Designing a nanobody against a DUF2493 domain-containing protein

The target is a DUF2493 domain-containing protein from Cytophagales, and the sequence shown may be just one domain of it.

Target sequence: MQIFICIFTIETDKNTMKTALLASRHLTKPEHYEKIKVALQELGTTHVLHGAEGAGKEHAQTWAKETGNAETGYAPDWSTHGRAAGPIRGKKLIADADNCLALWDGKSPGTRHELAEARRQGKRVKLLLE

Starting nanobody (VHH) sequence: QVQLQESGGGLVQAGGSLRLSCAASGRIYKILIMGWYRQAPGKERELVATIKSNGKIDYADSVRGRFTIARDNAKNTVYLQMNSLNPEDTAVYYCNAIIQYGPSWDFPDYWGQGTQVTVSS

Predicted complex (target, then binder):
């Protein structure tokens, strides 16, 4: 079976591989970070976008510190959207990304929703199932 | 492309047992997660039991010790053995699977149509 590696065709746009990190909030162990680091390298990521909370924030910040690359947090706007703030934030986060990396425990509903949203938007997703 | 076929639901007296099965068929590269959710009238759908490709199993606290999930890898089938049933277990039970079509990119979330389990007192 051949893995399709399609990405390196945009030579005129430096520092442009933005990856949305979609992580179940409690997956904060060092072993989780190591898997994320390998996956981000495979994706050629230069910028991690994350939901500004939980494991996704922690891993993105650690990665950015270690590599010197960028990270951007997307905080939910609870005052404007109430309980819809998370999904609205996730939709924007995914829209801004070139691809997605998901770290999912197989049951957290927030990450399940984000995976469905990424698929709806046609984004490529690499899934790390924990 | 993939179909989930549930069976084994029905009416049973409190204290009784039922065994649900769910077979996945179609184009399958790898089943990542398979398992059961349930939805009682007026309630949200909740996880009952799941089994991951690495063999790790999760149970809802309300069924732990009474329900057992098992998978037959050769048949792409999971079973839910439900023992010591009580009326609170009455619900529509849905099979769920996350199935990967290729190495990284296509792993849709499939649901069965549901099977009714009714536990009478």

The site on the target combines hydrophobic strand residues (W104, V125, L127, L129), two helix arginines (R112, R119) and loop residues (D105, G106, K107, R124, E130). Numbering is sequential along each chain and follows no antibody scheme.

All structures and binding effects here are computed, and none is measured. Each candidate carries binder mutations made on the reference, the best design so far, which is initially the starting nanobody.

1. In the binder's CDR3, N96 hydrogen-bonds to target R112, and W105 rests against target R124 and V125. How does N96->L + W105->F rate as a change to predicted binding? Very harmful, most likely. The candidate cannot be placed reliably on the target. Leucine cannot make the hydrogen bond and phenylalanine offers less surface than tryptophan, so either mutation could be responsible.

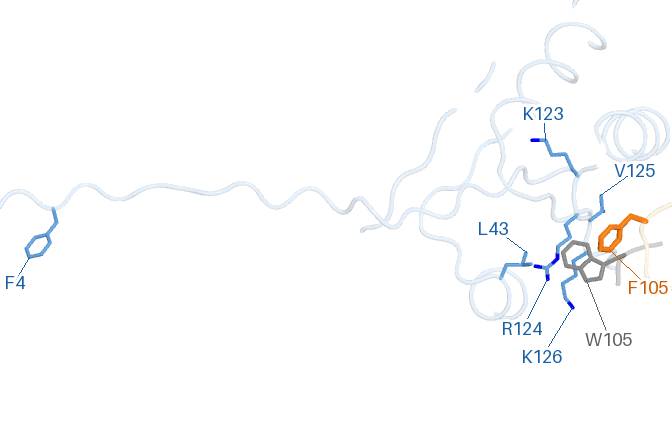
Binder W105->F is shown near target L43, R124, V125 and K126, with the old side chain gray, the new one orange and target residues blue. Dashes in these pictures mark polar contacts in a single prediction; only those that persist from model to model count as bonds in the text.

2. Binder I33, in CDR1, lies against target G106, while N54, in CDR2, has no lasting contact. Would I33->Q + N54->S strengthen the binder's grip? Yes, it is predicted to strengthen binding, and this candidate becomes the reference. Q33 stays against G106 and adds a hydrogen bond to its backbone. S54 finds no partner, and binder D58 loses its packing against target K107 but keeps their salt bridge. An amide suits the accessible backbone of a glycine loop, making Q33 the likelier contributor, though it is not tested alone.

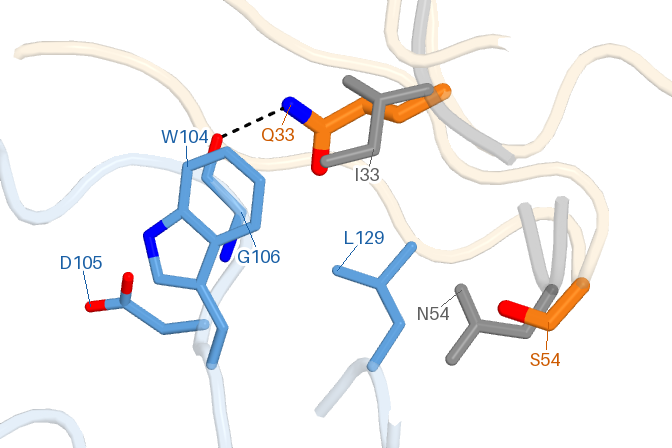
Binder I33->Q + N54->S is shown with target W104, D105, G106 and L129.

3. Neither K30, in the binder's CDR1, nor Q100, in its CDR3, contacts the target steadily. What verdict describes the predicted binding consequence of K30->R + Q100->L? Decline. Neither new side chain engages the target, although binder F107 gains a contact with target L115. The contacts do not explain the loss.

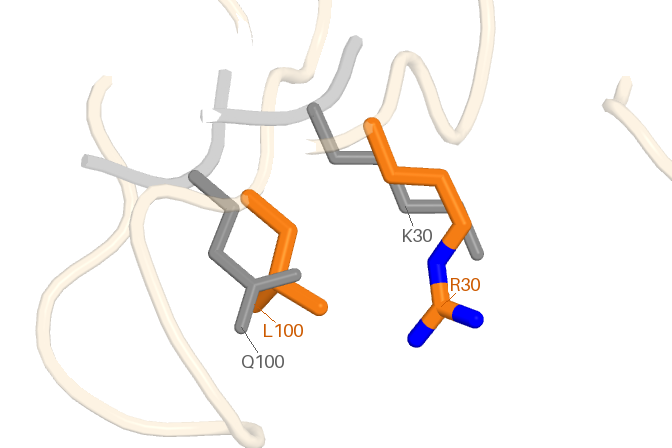
Binder K30->R + Q100->L is shown with no target residue near enough to draw.

4. In CDR3, binder I98 nestles against target W104, G106 and L129, while Y101 grazes target R119. If we make I98->F + Y101->D, do we lose affinity? Yes, predicted affinity falls. F98 keeps W104 but trades its other partners for target R112, L115 and L127. D101 has no regular contact, and binder D58 settles against target K107 again. The larger ring may fit less well than isoleucine, though the change at 101 could also matter.

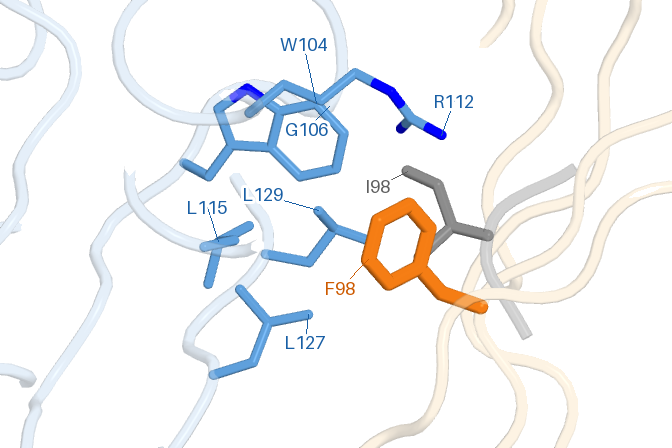
Binder I98->F is shown among target W104, G106, R112, L115, L127 and L129.

5. Binder D58, in CDR2, forms a salt bridge with target K107, and Y101 lightly brushes target R119. Is the D58->I + Y101->G variant a stronger or weaker binder than the reference? Weaker, by prediction. I58 hardly reaches K107, G101 has no steady partner, and binder K56 loses its hydrogen bond to the backbone of target E130. Removing the charge pair is a plausible cause, and glycine may also loosen CDR3.

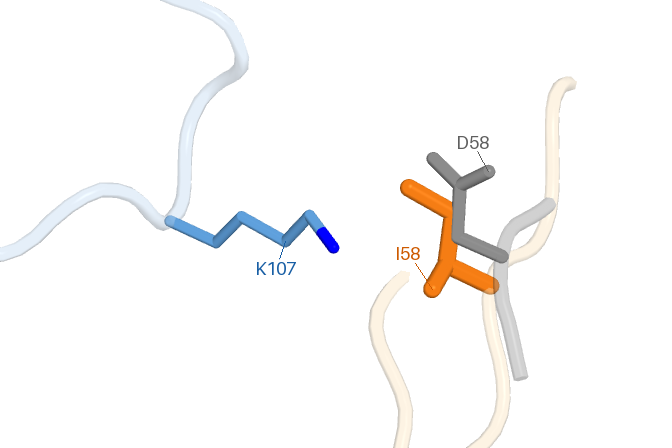
Binder D58->I is shown beside target K107.

6. Binder K52, in CDR2, hydrogen-bonds to the backbone of target D105 and lies along target L129 and E130. In CDR3, P108 rests against target R119. How does K52->Y + P108->Y rate as a change to modelled binding? Severely harmful, most likely. No dependable bound arrangement emerges. Tyrosine may be a poor substitute for lysine's flexible, charged arm, or too bulky at 108, and the two effects cannot be separated.

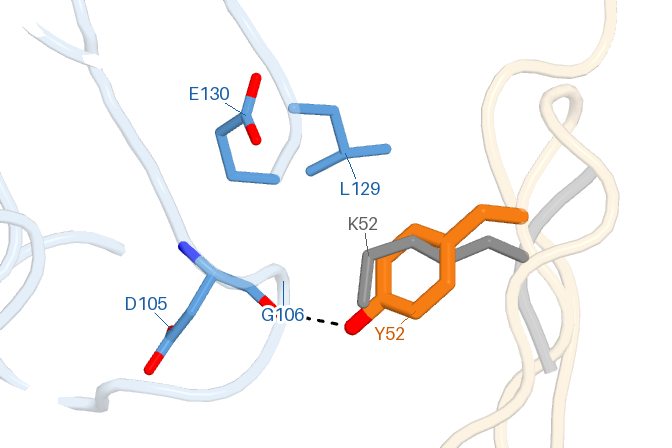
Binder K52->Y is shown with target D105, G106, L129 and E130.

7. Binder I98 contacts target W104, G106 and L129, and binder P108 contacts target R119. Would I98->R + P108->V tighten the binder's hold? No, the predicted grip is far weaker. The candidate's position on the target is uncertain. Arginine would bring a positive charge into a largely hydrophobic patch near target R112, which may be costly, and branched valine may distort CDR3.

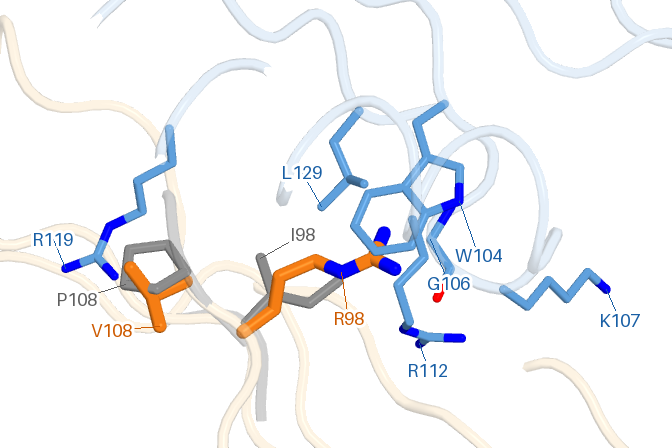
Binder I98->R + P108->V is laid onto the reference's pose, with target W104, G106, R112, R119 and L129.

8. Binder L32, in CDR1, just reaches target L127 and L129, while F107, in CDR3, presses against target L127. What does L32->I + F107->L do to computed binding? Decline, and a steep one. No reliable complex is predicted, even though both positions stay hydrophobic. Shape probably matters: leucine lacks the broad face of phenylalanine, and isoleucine branches closer to the backbone than leucine does.

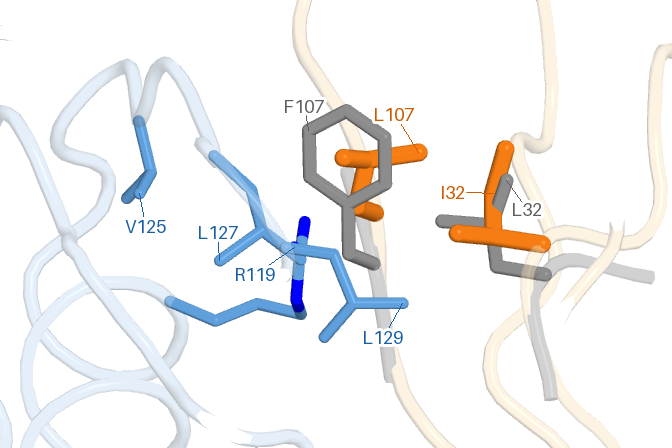
Binder L32->I + F107->L is shown with target R119, V125, L127 and L129.

9. Binder K52 bonds to the backbone of target D105 and touches target L129 and E130. In CDR3, D106 lies against target R119 and forms a salt bridge with it. If we make K52->R + D106->W, do we lose affinity? Yes, affinity is expected to fall. R52 keeps lysine's contacts and adds hydrogen bonds to the backbone of L129 and E130, while W106 leans on target R119 and K123. The lost salt bridge may outweigh these additions, a reminder that extra contacts need not improve a design.

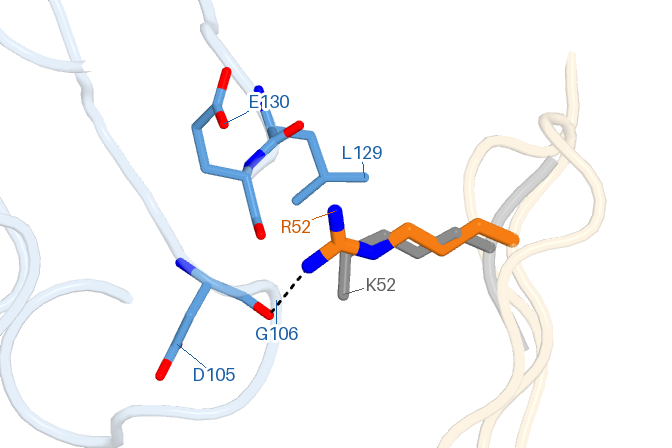
Binder K52->R is shown near target D105, G106, L129 and E130.

10. Binder L32 skims target L127 and L129, and binder D58 pairs with target K107. Is the L32->V + D58->S variant a stronger or weaker binder than the reference? Much weaker, in the prediction. Its placement is too uncertain to read new contacts. Serine, like isoleucine earlier, removes the negative charge facing K107, and the shorter valine may give CDR1 less support.

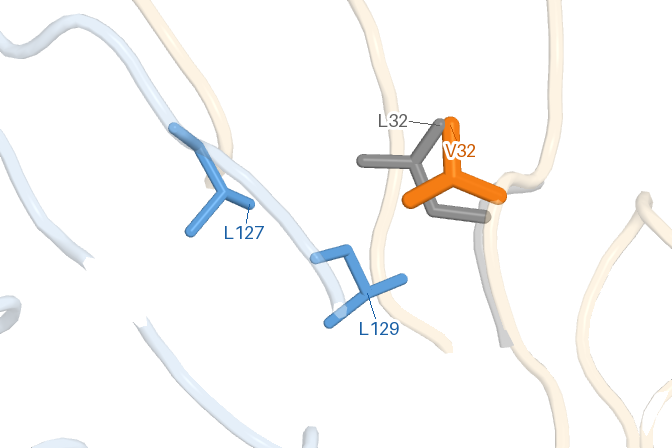
Binder L32->V is shown beside target L127 and L129.

11. In the binder's CDR2, K52 and K56 hydrogen-bond to the target backbone at D105 and E130, respectively, and K52 also lies along target L129 and E130. How does K52->V + K56->R rate as a change to predicted binding? Very harmful, most likely. The candidate finds no well-defined position on the target. Valine is short and has no side-chain hydrogen-bond donor, so it is the more obvious suspect, but R56 is not cleared.

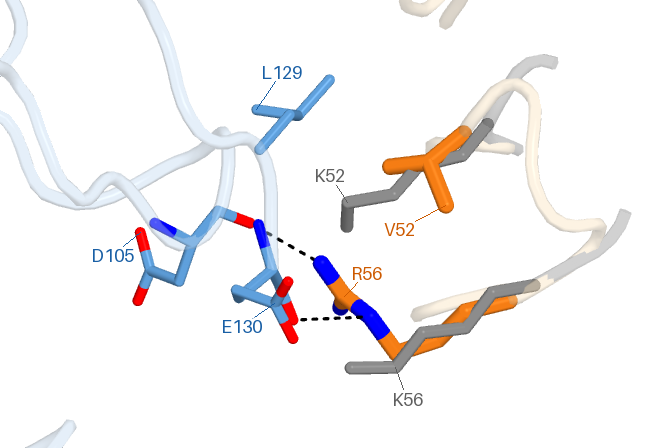
Binder K52->V + K56->R is shown with target D105, L129 and E130.

12. In the binder's CDR3, S104 has no lasting target contact, and P108 sits against target R119. Would S104->T + P108->G strengthen the grip? Yes, predicted binding strengthens greatly, and this candidate becomes the reference. T104 only grazes target R124, and G108 only grazes R119, but the backbone of neighbouring binder F107 now hydrogen-bonds to R119. The salt bridge from binder D106 moves to R124. Glycine's flexibility may let the loop settle into a better fit, although T104 could share the credit.

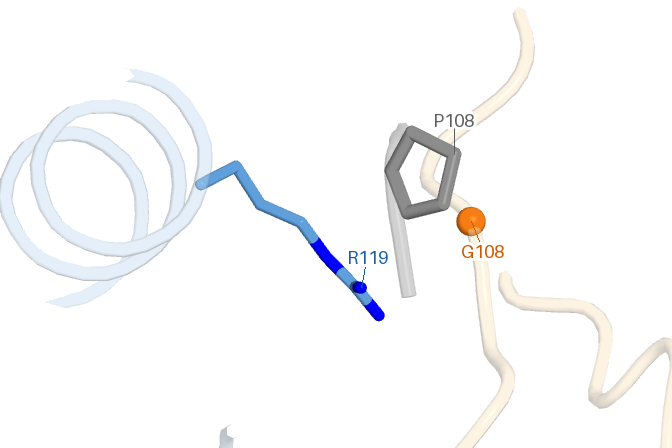
Binder P108->G is shown beside target R119.

13. In the new reference, binder I98 rests against target W104, and G108 lightly touches target R119. Which word sums up the predicted effect of I98->Q + G108->W on binding? Decline, by a wide margin. No trustworthy binding geometry emerges. Polar glutamine may be a poorer partner for the W104 ring, while a bulky tryptophan at 108 may disrupt the loop's fit around R119.

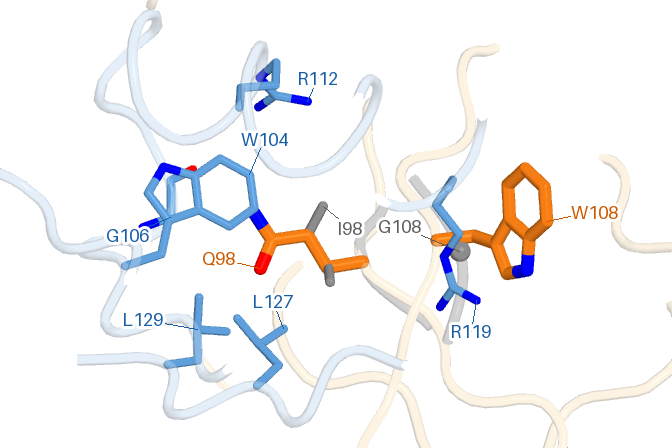
Binder I98->Q + G108->W is laid onto the reference's pose, with target W104, R112, R119 and L127.

14. Binder K52 still bonds to the backbone of target D105 and touches target L129 and E130, while D109, in CDR3, forms a salt bridge with target R112. If we make K52->Y + D109->Q, do we lose affinity? Yes, computed affinity falls sharply. The bound arrangement is unresolved. Both mutations remove a charged group that engages the target. Tyrosine at 52 again accompanies a large drop, but again it is not the only change.

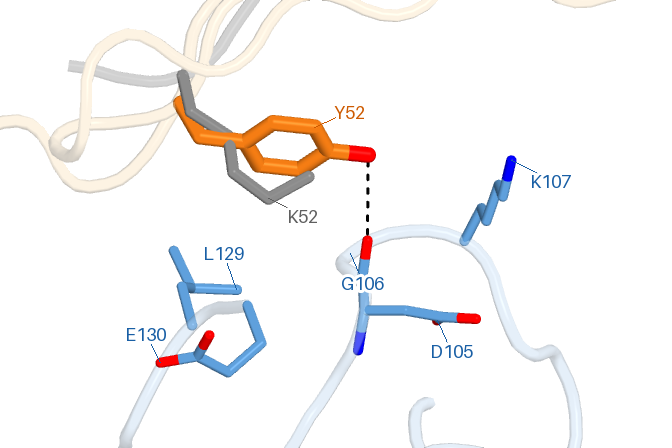
Binder K52->Y is shown among target D105, G106, K107, L129 and E130.

15. Binder Q33 touches target G106 and hydrogen-bonds to its backbone, and binder D106 pairs with target R124. Is the Q33->E + D106->Y variant a stronger or weaker binder than the reference? Far weaker, as modelled. New contacts cannot be assigned with confidence. Glutamate has glutamine's shape but, when charged, cannot donate a hydrogen bond to a backbone carbonyl, and tyrosine cannot keep the salt bridge. Either loss could explain the result.

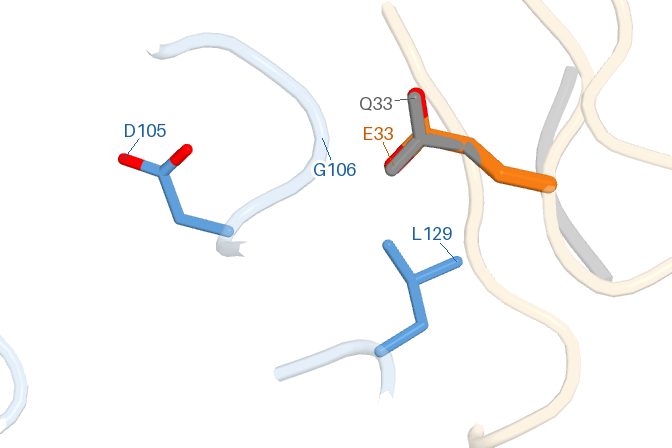
Binder Q33->E is shown with target D105, G106 and L129.

16. Binder D106 and D109 form salt bridges with target R124 and R112, respectively. How does D106->E + D109->N rate as a change to expected binding? Severely harmful, most likely. The prediction offers no convincing complex. Glutamate keeps the charge but lengthens the side chain, while asparagine keeps the size but drops the charge, so reach at 106, charge at 109 or both may matter.

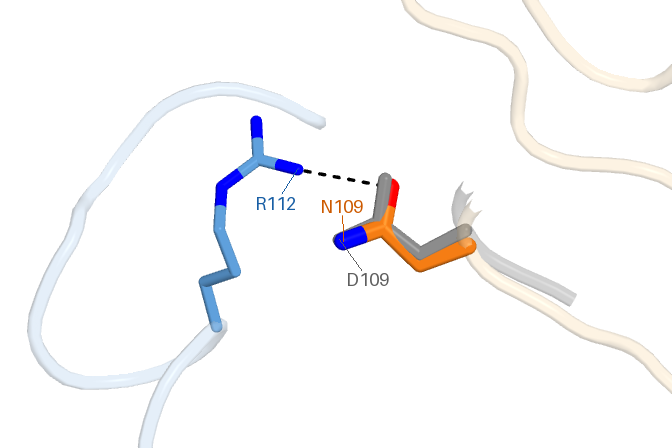
Binder D109->N is shown beside target R112.

The best design overall is candidate 12, which carries I33->Q + N54->S + S104->T + P108->G. It is predicted to bind far better than the starting nanobody, and its interface is modelled with confidence.

Final sequence: QVQLQESGGGLVQAGGSLRLSCAASGRIYKILQMGWYRQAPGKERELVATIKSSGKIDYADSVRGRFTIARDNAKNTVYLQMNSLNPEDTAVYYCNAIIQYGPTWDFGDYWGQGTQVTVSS

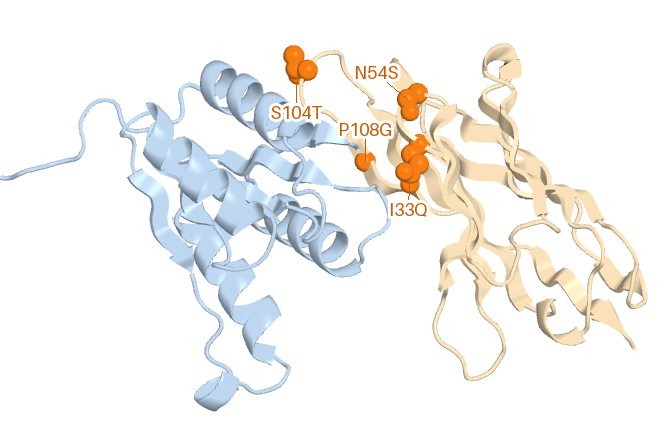
The whole final complex is shown with the target pale blue, the binder pale orange and the side chains that differ from the start as orange spheres.

The predictions favor a binder that covers the target's hydrophobic strand residues and meets the surrounding positive charges with aspartates. In CDR3, I98 contacts target W104, W105 lies against target L43, R124, V125 and K126, and F107 covers target L115, R119, V125 and L127. This suggests an aliphatic side chain at 98 and aromatic ones at 105 and 107. Binder D58, D106 and D109 pair with target K107, R124 and R112, respectively. From the framework, Y37 hydrogen-bonds to target R112 and L47 rests against target K107, though neither is varied here.

The predictions also favor long hydrogen-bond donors facing the target's loop backbone: binder Q33 for target G106, K52 for target D105 and K56 for target E130. Glycine at binder position 108, together with T104, appears to help the backbone of F107 engage target R119.

They disfavor candidates that neutralize those aspartates, shrink the aromatic side chains, replace binder L32, K52 or I98, make position 33 acidic, or put a bulky or branched residue at 108. Because the mutations all come in pairs, each single-position preference remains an inference.